Fitting a minibinder to holo-[acyl-carrier-protein] synthase

This site on holo-[acyl-carrier-protein] synthase from Actinomycetes mixes aromatic and aliphatic side chains with charged ones. A binder has to cover the greasy surfaces without stranding nearby polar groups away from water. Here the candidate is a 65-residue minibinder, and all structures and binding effects described are computed, not measured.

Target sequence: MILGLGVDLVFVPDFARQLEVPGTRFLEVFTGAERRAVERRVADRRVDSGGSAADHYAARWAAKEAFIKAWSVAIAGQAPPIAPSDVVWQEIEVYSDAWSRPLLRLHGAVAREVTRTLGPLSGSTGQKPGPADPKSGSTGQKPGPAEPNSGPADQESGSEFEIRIHLSMSHDGDAATATVIIEQV

Starting binder: MSWFPFAGFGSAGSLIRLHLAVFGPDMTEEQIDAAVDATHLSPEQKREFKRQAREYLARLRRRAQ

Structure prediction before any mutation:
Amino acid sequence: MILGLGVDLVFVPDFARQLEVPGTRFLEVFTGAERRAVERRVADRRVDSGGSAADHYAARWAAKEAFIKAWSVAIAGQAPPIAPSDVVWQEIEVYSDAWSRPLLRLHGAVAREVTRTLGPLSGSTGQKPGPADPKSGSTGQKPGPAEPNSGPADQESGSEFEIRIHLSMSHDGDAATATVIIEQV
Amino acid sequence: MSWFPFAGFGSAGSLIRLHLAVFGPDMTEEQIDAAVDATHLSPEQKREFKRQAREYLARLRRRAQ
Repeated sequence: MILGLGVDLVFVPDFARQLEVPGTRFLEVFTGAERRAVERRVADRRVDSGGSAADHYAARWAAKEAFIKAWSVAIAGQAPPIAPSDVVWQEIEVYSDAWSRPLLRLHGAVAREVTRTLGPLSGSTGQKPGPADPKSGSTGQKPGPAEPNSGPADQESGSEFEIRIHLSMSHDGDAATATVIIEQV
Repeated sequence: MSWFPFAGFGSAGSLIRLHLAVFGPDMTEEQIDAAVDATHLSPEQKREFKRQAREYLARLRRRAQ
């Protein structure tokens, strides 16, 4: 079930000018891994478009914004769970698989509030899979010493749904764009 | 406070949200003006945007006090 969809579009020339401002802190919204990934894409002659660093950063900013938009739709009727000024944008991280496909990974307060508002994250967002590993499936509950999890089957995680986050990004000409879908599976 | 202040300014609104996210209440009115002036917006849109951004910054500063 699709819970939310968000799209963002960045006019790259405006974005690039902000990166060039002396003392800019724009790169502070990106993780070290995100910055290194952009540097690799700019250096890699095998990519079709080549693109500037500004194109790749703008696409990743669009991804973070598109995620917040998708989340806002998914929680329609609720107040923002994190005040806009309190969002740690590095907690919405773009990374790539072995085939350079972009993915989203959530951390910290963003991951916690998504879990609280929508449900447990899966797949691309915080799971530690091997290719053959079953999902570990536990709810993350820590039983206290006073309440053993003595487990009638009715405490089951077997009826749990999971939240998956899908990302697509592109840049061309003066535009960078990203689309995010939040899905309950 | 809304997650999407300045939604009527499209991509330029997103950039100013980024500035305000990074600097918070420490952002100066001069920095707002320079950031908005560097966008592709029309002069009328820039004037309205600067007005809205000043109001938003004032709210951030009151929350920080």

Every mutation is in the binder. Each variant is made from, and compared with, the best design so far, called the reference.

The complex bearing Ala21Phe + His40Lys is predicted to be looser than the starting one. Phe21, in the first helix, adds target Pro84 to alanine's contact with Trp89. Loop residue Lys40 stays against target Phe11 and Asp14 but loses histidine's side-chain hydrogen bond to Asp14. Binder Ser14 also loses its bonds to target Trp61 and Glu65. These polar losses may matter, though neither mutation is isolated.

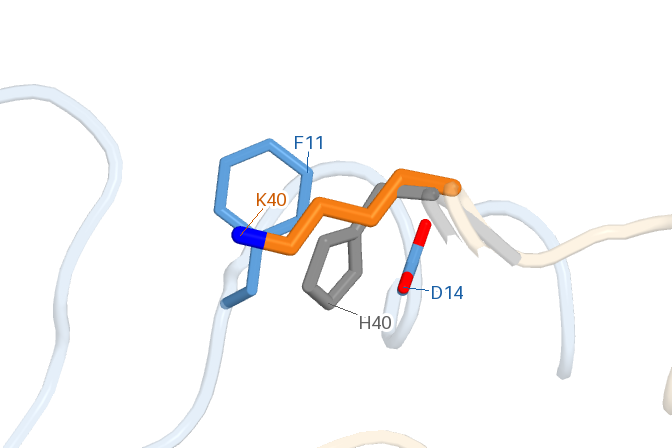
His40Lys beside target Phe11 and Asp14, with the old side chain gray, the new one orange and target residues blue. In every panel, a dashed line is a polar contact in that particular model; the discussion ignores those that don't recur across predictions.

The predicted affinity conferred by Leu20Phe exceeds that of the reference, so this variant replaces it. Neither side chain at this first-helix position steadily touches the target. Binder Val22 gains contact with target Glu28, while binder Ser14 loses its bond to Glu65. The contacts offer no clear explanation, and the effect may be indirect.

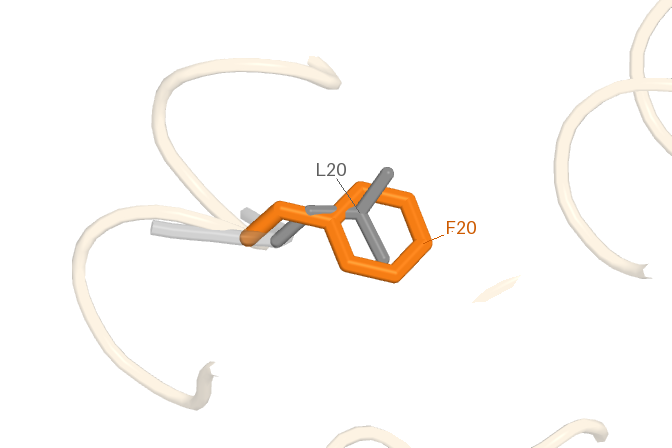
Leu20Phe, with no target residue close enough to draw.

Trp3Phe + Ser14Asn sends predicted binding down. Trp3, in the binder's opening loop, lies against target Ile68, Trp71, Ser72, Ile75, Pro80, Pro81 and Pro84, and hydrogen-bonds to the Ile82 backbone. Phenylalanine, smaller and without a ring NH, gives up that bond along with Ile68, Trp71 and Pro84. In the first helix, Asn14 trades serine's bond to target Trp61 for one to Asp8. Either change could be responsible.

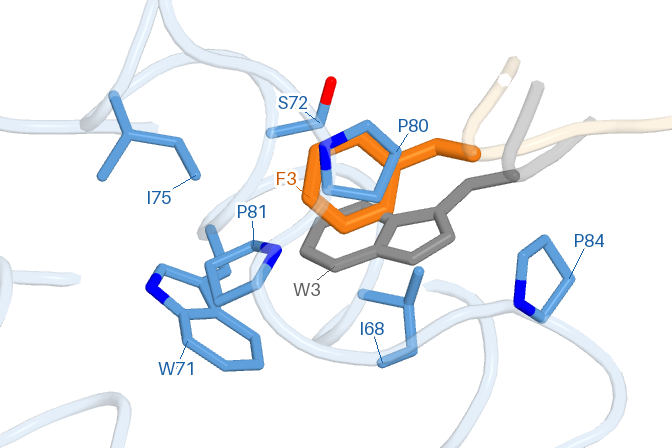
Trp3Phe among target Ile68, Trp71, Ser72, Ile75, Pro80, Pro81 and Pro84.

With Ala12Val + Val22Pro, the binder likely ranks far below the reference. Position 12 only grazes target Asp14 either way. Pro22 gains a backbone hydrogen bond to target Arg25 but leaves Glu28. Proline fits poorly within helices, and distortion of the first helix could explain why binder Ser11 loses target Val10 and Phe11, and binder Leu15 loses Phe26.

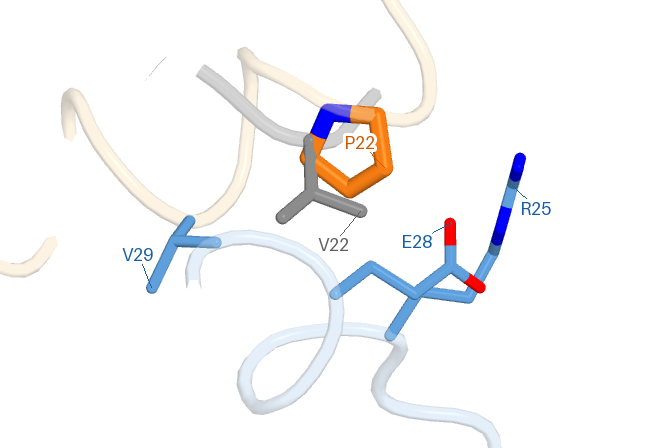
Val22Pro near target Arg25, Glu28 and Val29.

The way I read the prediction, Trp3Tyr is a loss for binding. Tyrosine retains only target Ser72 and Pro80, and its hydroxyl does not replace the bond to Ile82. Because this mutation stands alone, it suggests that the pocket needs more than aromatic character: probably the breadth of the indole and its well-placed NH.

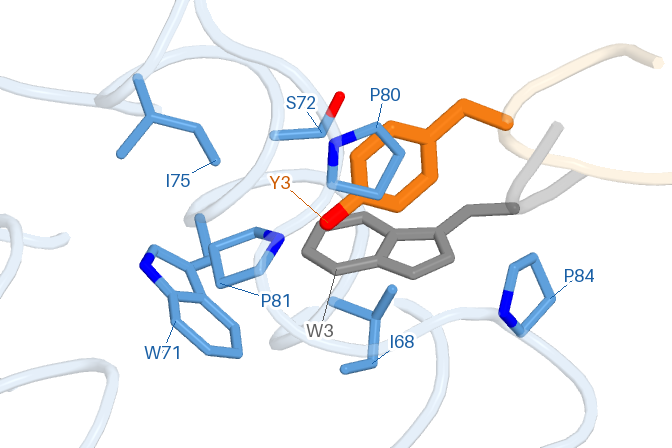
Tr­p3Tyr with target Ile68, Trp71, Ser72, Ile75, Pro80, Pro81 and Pro84.

The complex bearing Ser14Asn + Ala38His is likely far looser than with the reference. Asn14 again swaps target Trp61 for Asp8 and rests against Glu65. His38, in the second helix, keeps the backbone bond to target Arg17 and adds contact with Val21. The contacts hardly explain so large a drop. Asn14 appears in both losing pairs that alter this position, which makes it suspect without isolating it.

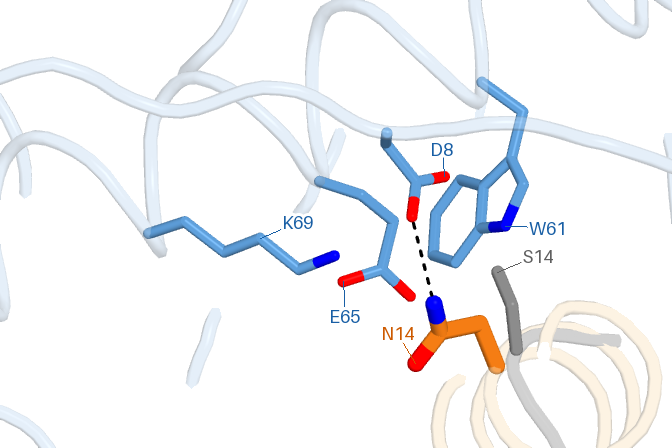
Ser14Asn near target Asp8, Trp61, Glu65 and Lys69.

The predicted affinity conferred by Leu15Lys trails the reference by a wide margin. Leucine, in the first helix, nestles among target Asp14, Phe15, Gln18 and Phe26. The lysine variant cannot be placed reliably, so its contacts are unknown. Burying a charge beside these phenylalanines is plausibly too costly, even with an aspartate nearby.

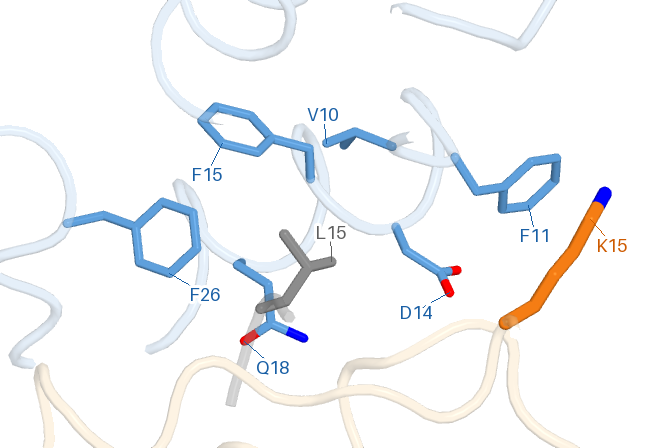
Leu15Lys laid onto the earlier design's pose, with target Asp14, Phe15, Gln18 and Phe26.

His19Val + Ala53Val lowers predicted binding. Val19, in the first helix, still touches target Phe26 but cannot make histidine's hydrogen bond to Gln18. Position 53, in the third helix, has no lasting target contact in either form. Binder Ser14 gains hydrogen bonds, while binder Ser11 and Leu15 lose their holds on target Phe11 and Phe26, respectively. Losing histidine's mix of ring and polarity is a plausible cause.

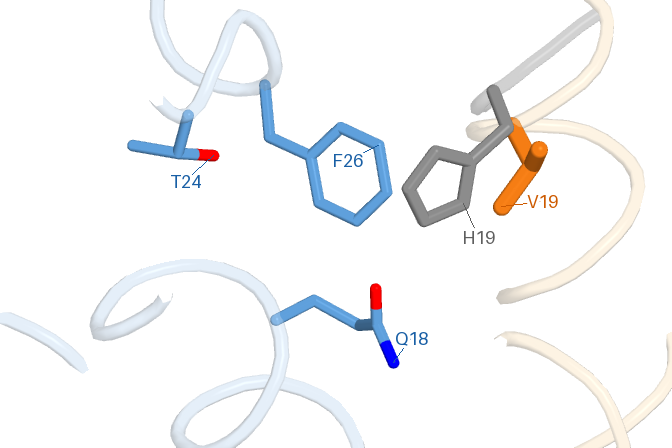
His19Val beside target Gln18, Thr24 and Phe26.

With Phe23Met + Phe49Leu, the binder likely ranks above the reference, and both mutations carry forward. Met23, in the first helix, lies against target Arg25 as phenylalanine did, while third-helix position 49 stays off the interface. Binder Ser14 regains its bond to target Glu65, but that bond also returns in losing variants. The gain remains unexplained.

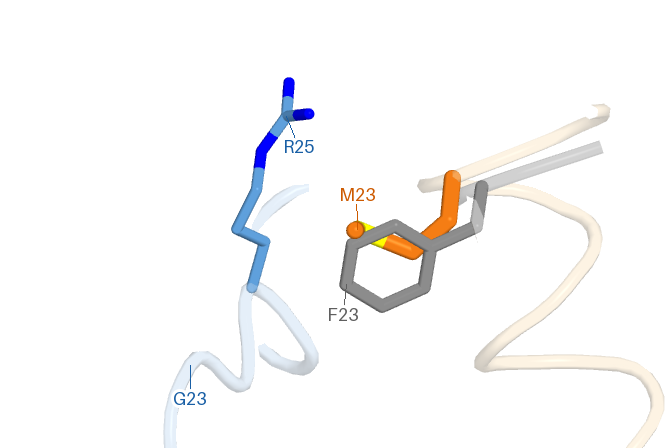
Phe23Met near target Gly23 and Arg25.

By my reading of the model, Leu15Ala + Ala38Pro is a large loss for binding. Ala15 reaches only target Gln18, abandoning Asp14, Phe15 and Phe26. Pro38 still touches target Arg17 but loses the backbone hydrogen bond and may strain the second helix. Both changes could hurt, and new contacts with target Val21 and Pro84 apparently do not compensate.

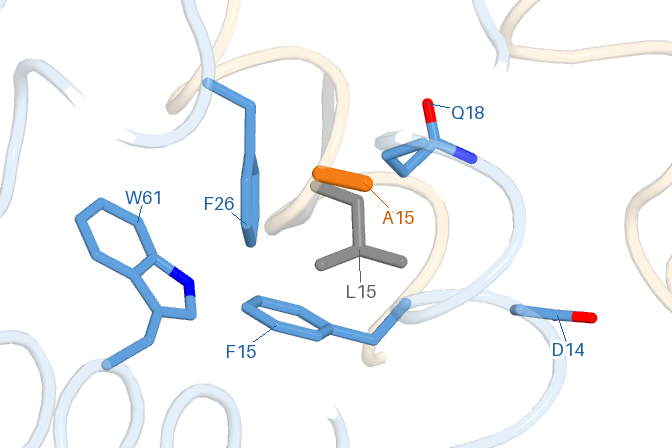
Leu15Ala with target Asp14, Phe15, Gln18, Phe26 and Trp61.

The complex bearing Ser11Met + Leu15Asn is predicted to be much looser than with the reference. Met11 spreads from the first helix across target Leu9, Val10 and Phe11, but forfeits serine's bond to the Phe11 backbone. Polar Asn15 merely brushes the patch leucine filled. Together with the lysine and alanine variants, this suggests that position 15 needs nonpolar bulk.

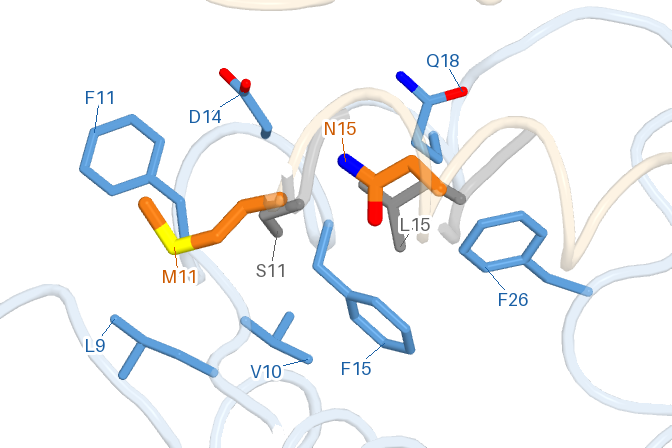
Leu15Asn and Ser11Met near target Leu9, Val10, Phe11, Asp14, Phe15, Gln18 and Phe26.

The predicted affinity conferred by Ala21Ser roughly equals that of the reference, which stays. Serine keeps the contact with target Trp89 and adds a hydrogen bond to it, while binder Ser14 loses its bond to Trp61. The exchange may simply balance, and a new hydrogen bond must also repay the cost of shedding water.

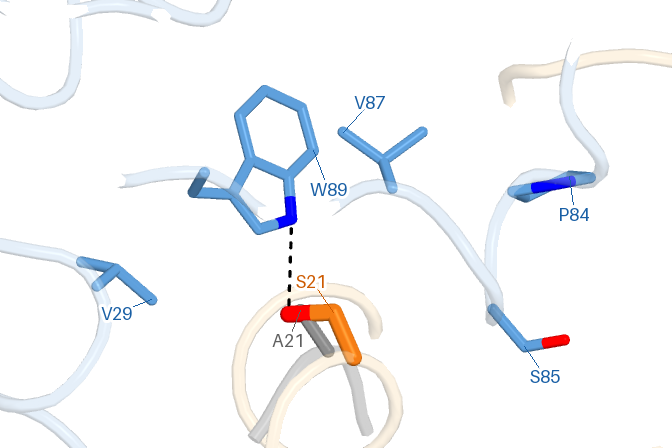
Ala21Ser near target Val29, Pro84, Ser85, Val87 and Trp89.

Leu18Gly + Gln31Leu raises predicted binding and becomes the reference. Gly18 largely gives up leucine's contacts with target Phe26, Val29 and Trp61. In the second helix, Leu31 settles against target Val21, where glutamine only skimmed Gly23. Binder His19 also gains a hydrogen bond to target Thr24. The new nonpolar contact may outweigh the lost ones, or glycine may let the first helix sit better; the pair cannot tell us which.

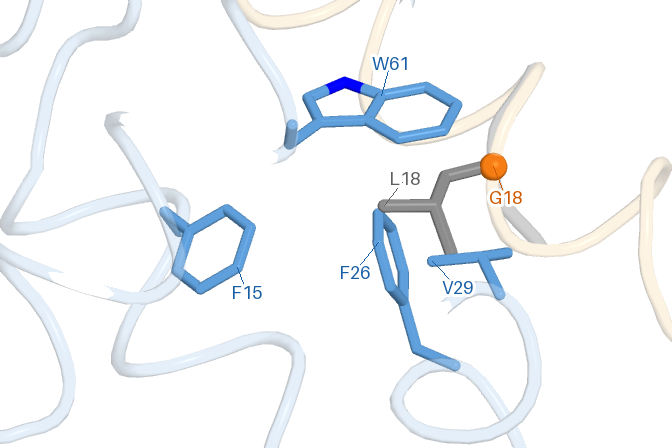
Leu18Gly facing target Phe15, Phe26, Val29 and Trp61.

With Phe4Leu + Ala12Gly, the binder likely ranks alongside the reference, so neither mutation is kept. Loop residue Leu4 retains target Ile68 and exchanges Lys69 and Ser72 for Trp89. Gly12 drops a faint contact with target Asp14. Position 4 seems able to accept another hydrophobic shape.

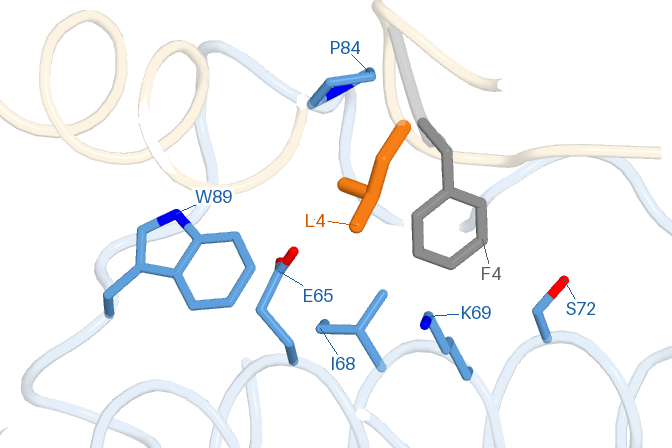
Phe4Leu among target Glu65, Ile68, Lys69, Ser72, Pro84 and Trp89.

As I read the prediction, Trp3Ser + Ala21His is a loss for binding. Ser3 keeps none of tryptophan's contacts. His21 stays against target Trp89 and reaches Pro84, hydrogen-bonding to its backbone, while binder Arg63 loses its bond to target Ser85 and its salt bridge with Asp86. Given the tyrosine result, the emptied pocket is the likeliest cause.

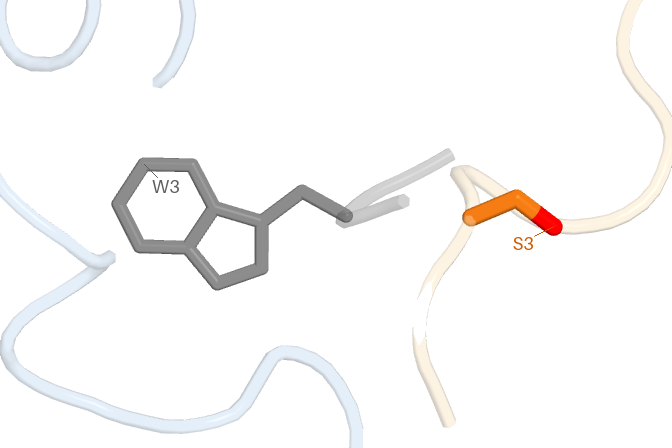
Trp3Ser with the old binder laid onto the new pose and no target residue close enough to draw.

The best design carries Leu18Gly + Leu20Phe + Phe23Met + Gln31Leu + Phe49Leu. It is predicted to bind far better than the start, with a confidently modelled interface.

Final binder: MSWFPFAGFGSAGSLIRGHFAVMGPDMTEELIDAAVDATHLSPEQKRELKRQAREYLARLRRRAQ

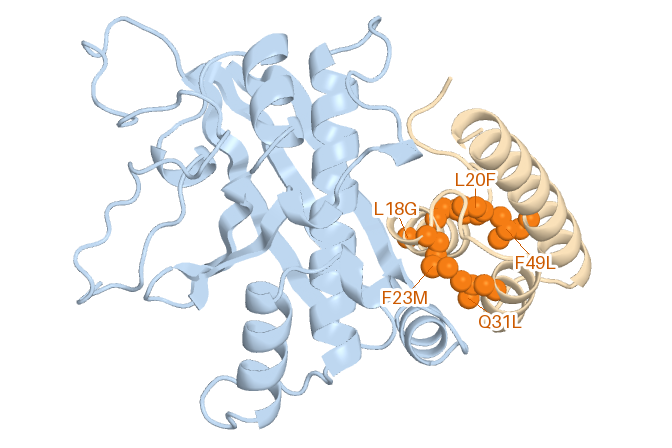
The final complex, with the target pale blue, the binder pale orange and side chains that differ from the start as orange spheres.

The predictions favor two hydrophobic anchors on the binder: tryptophan at position 3, filling the pocket around target Ile68, Trp71 and Pro80 while bonding to Ile82, and leucine at 15, against target Phe15 and Phe26. Around them, on less direct evidence, they favor serines at 11 and 14 for target Phe11 and Trp61, and histidines at 19 and 40 for target Gln18 and Asp14. Binder Arg17 and Arg63 form salt bridges with target Glu65 and Asp86, though neither is mutated here.

Position 4 accepts phenylalanine or leucine, and 21 accepts alanine or serine. Leu31 against target Val21 is favored together with Gly18, and Phe20 helps without steady contact. The predictions argue against smaller residues at 3 and against charged, polar or tiny ones at 15. More tentatively, they discourage asparagine at 14, bulky rings at 21 and proline at helical positions 22 and 38.